The target was a bacterial protein of the nuclear transport factor 2 family, or possibly one domain of it. Its site was a patch of helices and neighboring loops, mixing charged, polar and hydrophobic side chains.

Target sequence: MASAVDLWHQCVENASLNPEMMTEDVVFHSPYVYTPIKGKINVSRYLEAAGMVFLNSNFRYIEEIIGDKQACLVFEVTINDLYVNGVDYLIWNDQQKLTEIRVFIRPFEALNEIKKFMVKYL

The binder was a 121-residue nanobody, which began without a reliably predicted pose on the target.

Starting sequence: EVQLVESGGRLVRTGGSLRLSCAASGFTFSSYIMGWFRQAPGKEREVVAAISATFGLTWHADFVKGRFTISRDNAKNTVYLQMNSLKPEDTAVYYCAASEFRFTPPGIDYWGQGTQVTVSS

The predicted pose of the binder on its target:
């Protein structure tokens, strides 16, 4: 059984979503607004949109802290000369399916600029 | 064997319109980011537009925003680039590209052969 983190990396590496990687009632907390995105279809659409933001970029994970049922994957990327540093916080169940995803982004100027693109998908 | 076959490139006048097509075969089209690059003489290939695999979300470079529109038809395994308000600086060879991963030249899985677009004054 592939781990949730391995499936996540495959998704990021291959730019394609694996519908088996998330539960039907998965919850995603964006770094931009309080209200979470709920459900596999809605979360998948948002994640695909986020992938388009980082299209043609130097996105990479620089540090990973992996626990029993959660992980923090620290990333860096530069988009249009803006430095972006963030964390993908993943939580999964006993079947290695993601149940919750939270994303944190610094600095504020990067967060603010990315929100302008992402608002149409929220 | 994978094929990306571009068509529609030709000579057009400034302010004119042109539609490029790219017919794909040999891979699961609906699983790929599709898009267009262009290369003018003496310049590097630059991404023009891309369209995501599952939800058809589009991205356009700033230099073509409002003028070019990418679309795809998964039933016909074809991606299109509608080019309006063409300028001489749009003169280039336009390449269809497919990627499962990053949409940068090193990350492109398949390239087309290119189609010449020439914009005259």
């Amino acid at each position: 059984m592939a781990s949730a983190v391995d499936l996540w990396h495959q998704c990021v590496e291959n730019a394609s979503l694996n519908p088996e990687m998330m539960t039907e009632d998965v919850v995603f907390h964006s770094p931009y607004v309080y209200t979470p995105i709920k459900g596999k279809i809605n979360v998948s659409r948002y994640l695909e949109a986020a992938g388009m933001v980082f299209l043609n970029s130097n996105f990479r994970y620089i540090e990973e802290i992996i626990g029993d049922k959660q992980a923090c994957l620290v990333f860096e990327v530069t988009i249009n000369d803006l430095y972006v540093n963030g964390v993908d916080y993943l939580i999964w169940n006993d079947q290695q399916k993601l149940t919750e995803i939270r994303v944190f982004i610094r600095p504020f100027e990067a967060l603010n600029e990315i929100k302008k693109f992402m608002v149409k998908y929220l | 064997e994978v094929q990306l076959v571009e068509s529609g490139g030709r000579l057009v006048r400034t302010g004119g319109s042109l539609r490029l097509s790219c017919a794909a075969s040999g891979f699961t089209f609906s699983s790929y980011i599709m898009g267009w690059f262009r290369q003018a003489p003496g310049k590097e290939r630059e991404v023009v537009a891309a369209i995501s695999a599952t939800f058809g979300l589009t991205w356009h470079a700033d230099f073509v925003k409002g003028r070019f529109t990418i679309s795809r038809d998964n039933a016909k395994n074809t991606v299109y680039l509608q080019m309006n308000s063409l300028k001489p600086e749009d003169t280039a060879v336009y390449y269809c590209a497919a990627s499962e991963f990053r949409f940068t030249p090193p990350g492109i899985d398949y390239w087309g052969q290119g189609t010449q677009v020439t914009v005259s004054s």

All structures and binding effects here were computed, with none measured in the lab. Each mutant was made from, and compared with, the best design so far, called the parent sequence.

## Mutant 1: R102S

In the prediction, R102S in the binder's CDR3 loop made it less sticky toward the target. Serine removed a long, positively charged side chain, but neither version could be placed with confidence, so contacts could not explain the drop. R102 stayed.

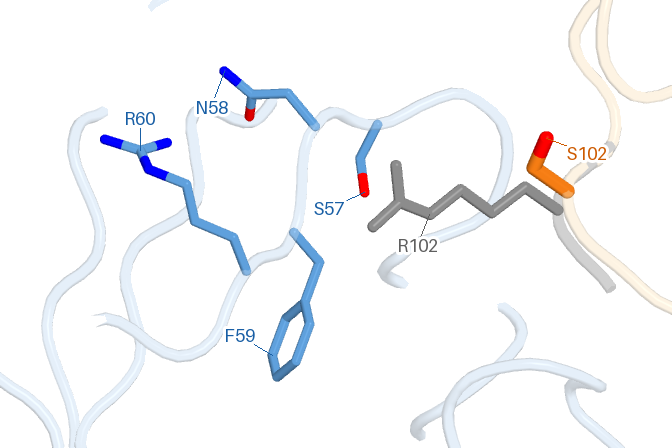
R102S with target residues S57, N58, F59 and R60, showing the old side chain in gray, the new one in orange and the target in blue. Throughout, dashed lines are the polar contacts of just the one model drawn; the description keeps to bonds found in a majority of the models.

## Mutant 2: E100R

Per the model, E100R in CDR3 probably enhanced recognition of the target. The binder now had a credible pose, with R100 resting against target N14 and making a backbone-to-backbone hydrogen bond with target A15. Either adding arginine or removing an acid near the target's acidic E13 could have helped. This mutant became the parent sequence.

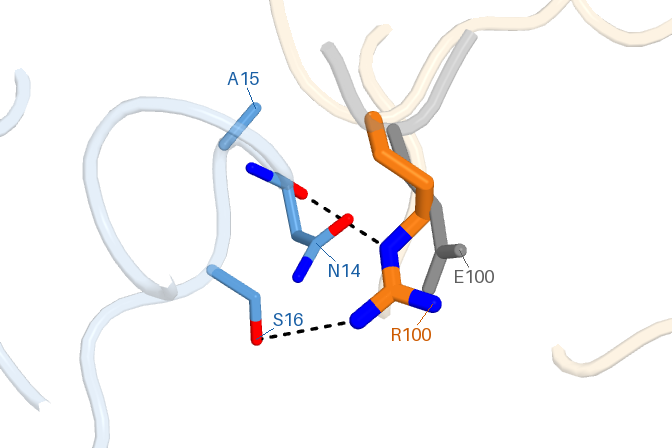
E100R beside target residues N14, A15 and S16.

## Mutant 3: T54E

The T54E variant, altered in CDR2, was predicted to perform worse than the parent sequence. Threonine had hydrogen-bonded to target E48 through both backbone and side chain, whereas glutamate kept only the backbone bond. It also brought two negative charges together, a likely source of repulsion. T54 was retained.

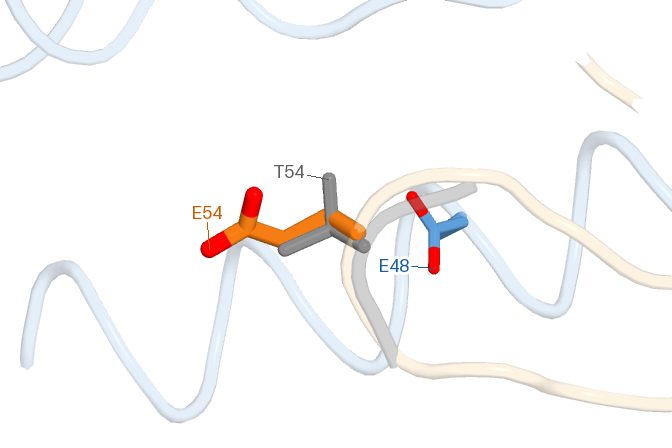
T54E with target residue E48.

## Mutant 4: G56I

According to the model, G56I in CDR2 probably lowered affinity by a wide margin. Glycine had only grazed target E48, yet with isoleucine the binder had no dependable pose. The loop may have needed a backbone shape that glycine adopts easily, or lacked room for a branched side chain. The replacement was dropped.

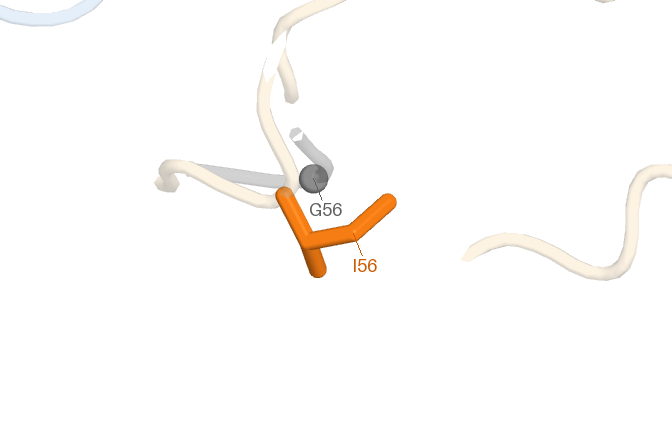
G56I laid onto the parent sequence's pose, with no target residue near enough to draw.

## Mutant 5: A53H

As modelled, A53H in CDR2 left the binder about as sticky as before. Alanine had minimal contact with target E48, while histidine leaned on target A15 and hydrogen-bonded to its backbone. The added contacts brought no clear benefit, perhaps because stripping water from a polar ring has a cost. A53 stayed.

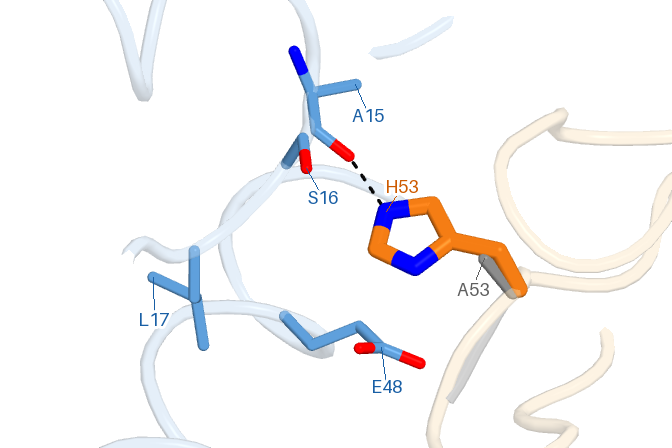
A53H among target residues A15, S16, L17 and E48.

## Mutant 6: F103M

The calculation suggested that F103M in CDR3 left recognition intact. Both side chains nestled against target L55, although the backbone-to-backbone hydrogen bond with that residue disappeared in the mutant. A flexible hydrophobic chain apparently suited the leucine about as well as an aromatic ring. The parent sequence kept F103.

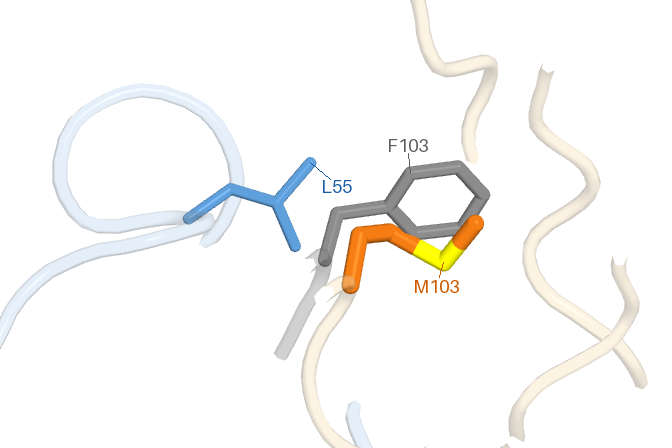
F103M next to target residue L55.

## Mutant 7: F55H

Against the target, the F55H variant was predicted to perform far worse than the parent sequence. This CDR2 phenylalanine had lain along target helix residues S44, R45 and E48, with its backbone hydrogen-bonded to E48. With histidine, no trustworthy pose emerged. A smaller, more polar ring was probably a poor cover for the carbon-rich stems of those side chains, and F55 remained.

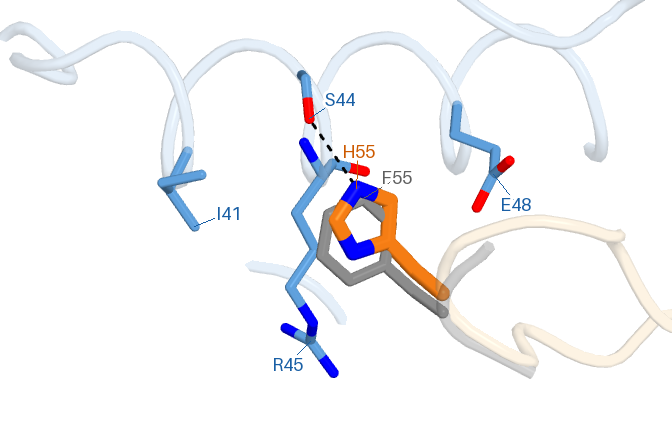
F55H with target residues I41, S44, R45 and E48.

## Mutant 8: A53Y

Per the model, A53Y probably lowered affinity for the target. Where alanine had just brushed target E48, tyrosine pressed against target A15 and S16 and hydrogen-bonded to the backbones of A15, S16 and L17. These richer contacts did not explain the loss, though fitting in the large ring may have strained CDR2. Alanine was kept.

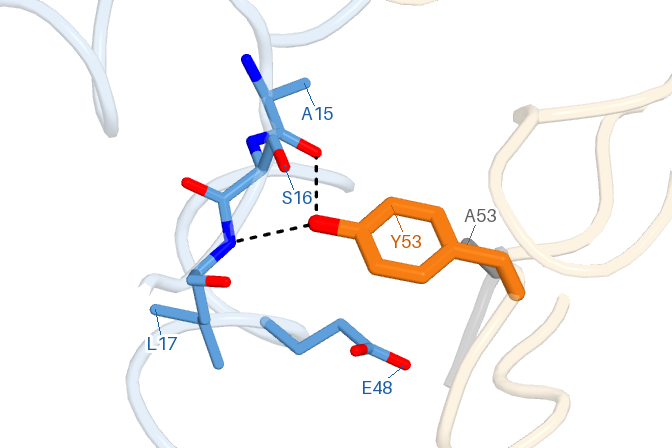
A53Y alongside target residues A15, S16, L17 and E48.

## Mutant 9: R100N

In the prediction, R100N made the binder neither noticeably more nor less sticky. Arginine's packing with target N14 and backbone bond to A15 gave way to faint contact with target E13, N14 and A15. Since a neutral residue did about as well, the earlier gain probably came from removing glutamate. R100 was carried on.

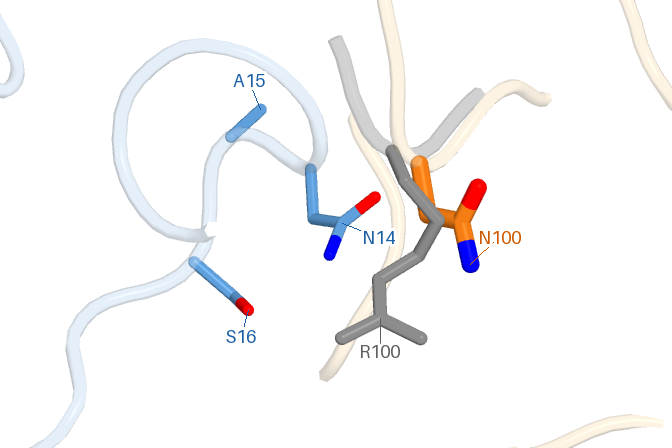
R100N near target residues N14, A15 and S16.

## Mutant 10: A53N

By the model's estimate, A53N probably preserved recognition of the target. Asparagine skimmed target A15 and E48, adding little to alanine's marginal contact with E48. This CDR2 position seemed to tolerate some growth without rewarding it, with only tyrosine, the largest residue tried, doing harm. The parent sequence was unchanged.

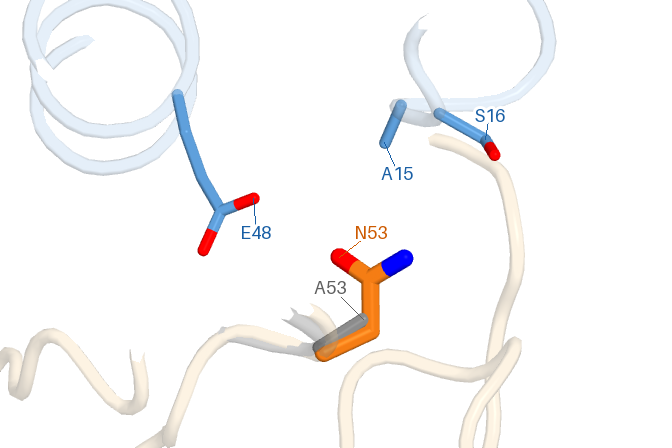
A53N with target residues A15, S16 and E48.

## Mutant 11: L57I

The L57I variant, changed in CDR2, was predicted to outperform the parent sequence. Leucine had sat against target E48, A49 and Y121, and isoleucine held those contacts while also reaching target R45 and M52. Branching closer to the backbone may have given a better fit to the helix. Elsewhere, binder R100 lost its packing against target N14. L57I joined E100R in the parent sequence.

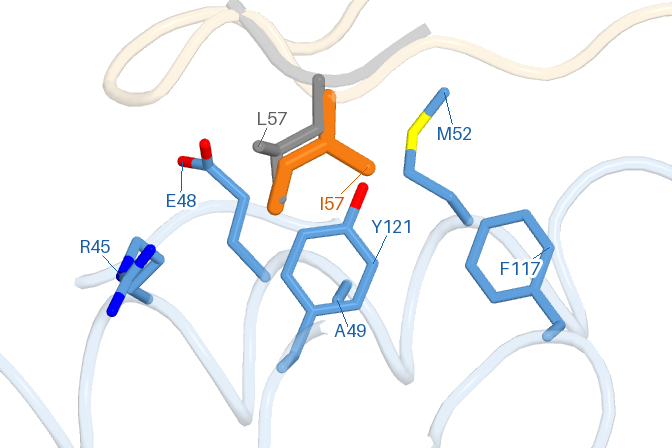
L57I among target residues R45, E48, A49, M52, F117 and Y121.

## Mutant 12: F55M

F55M sharply lowered the predicted affinity. Phenylalanine had still covered target S44, R45 and E48 and made its backbone bond to E48, but the methionine mutant could not be placed reliably. Together with the histidine result, this suggested that the position needed a ring that was both flat and nonpolar. F55 stayed.

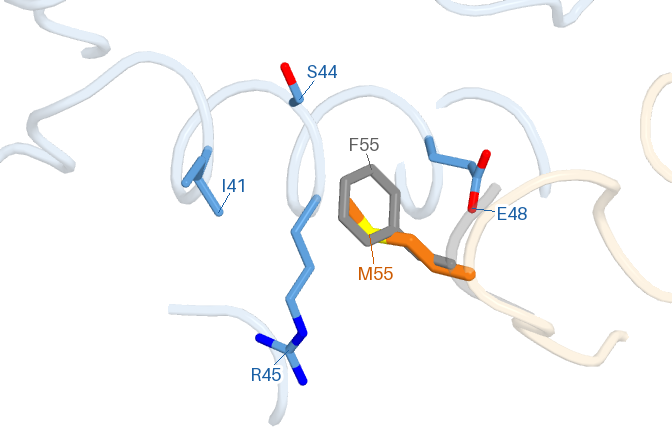
F55M beside target residues I41, S44, R45 and E48.

## Mutant 13: R100H

As computed, R100H left the binder's stickiness essentially unchanged. By now arginine made only glancing contact with target E13, N14 and A15, and histidine did the same. That fit a peripheral position where avoiding a negative charge mattered more than shape. Arginine was retained.

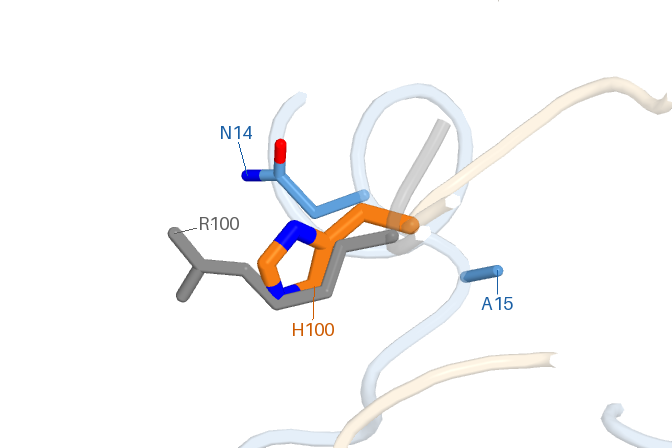
R100H with target residues N14 and A15.

## Mutant 14: F101G

Per the model, F101G in CDR3 probably improved recognition of the target. Phenylalanine had rested on target E13 and N14, while glycine scarcely reached those residues or A15. New contacts appeared elsewhere, as binder A50 met target L55 and the binder's framework residue D62 hydrogen-bonded to target N80. Removing the ring may have let the whole nanobody settle more favorably. The replacement was carried forward.

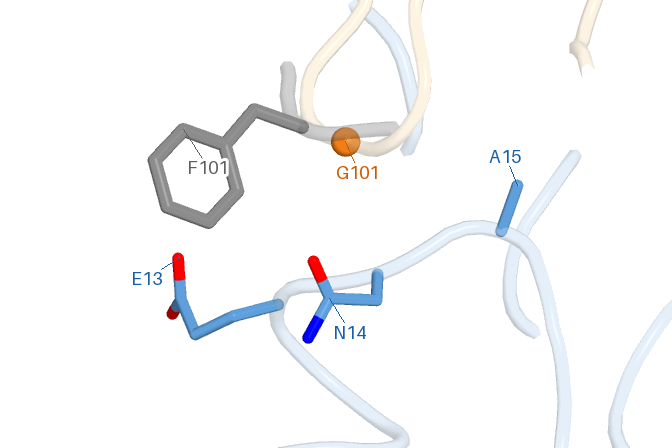
F101G near target residues E13, N14 and A15.

## Mutant 15: T54Y

The T54Y variant was predicted to perform on par with the parent sequence. Tyrosine kept the backbone hydrogen bond to target E48 but lost threonine's side-chain bond, and binder D62 lost its bond to target N80. Neither lost bond therefore looked essential, which made charge the likelier problem in T54E. Threonine stayed.

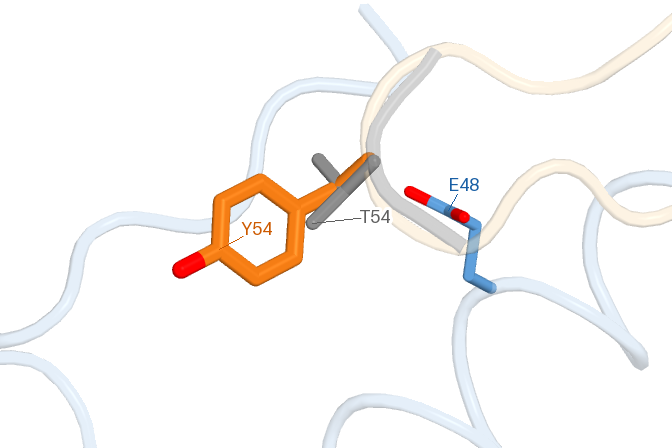
T54Y next to target residue E48.

## The best design

The top-ranked variant carried E100R+L57I+F101G. It had a confidently modelled interface and was predicted to bind far better than the start.

Final sequence: EVQLVESGGRLVRTGGSLRLSCAASGFTFSSYIMGWFRQAPGKEREVVAAISATFGITWHADFVKGRFTISRDNAKNTVYLQMNSLKPEDTAVYYCAASRGRFTPPGIDYWGQGTQVTVSS

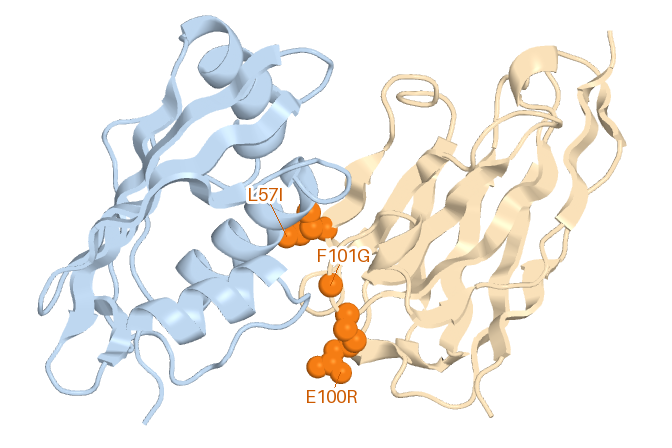
The whole final complex, with the target in pale blue, the binder in pale orange and side chains that differ from the start as orange spheres.

## What this target wants

In the final model, the binder's CDR2 gripped the helix around target E48. Binder S52, T54 and F55 hydrogen-bonded to that glutamate, while I57 and W59 together covered target A49, M52, L55, F117 and Y121. In CDR3, F103 held target L55 and T104 met target N56. Binder R102 formed a salt bridge with target E13 and a hydrogen bond to the backbone of target F59, which may explain why serine fared worse there.

On the binder, the predictions favored phenylalanine at 55 and glycine at 56 most strongly, along with isoleucine at 57, glycine at 101 and arginine at 102. They accepted either phenylalanine or methionine at 103, and neutral or positive residues at 100. They argued against glutamate at 54 or 100, both near target acids, and against bulky tyrosine at 53, despite the extra contacts it made.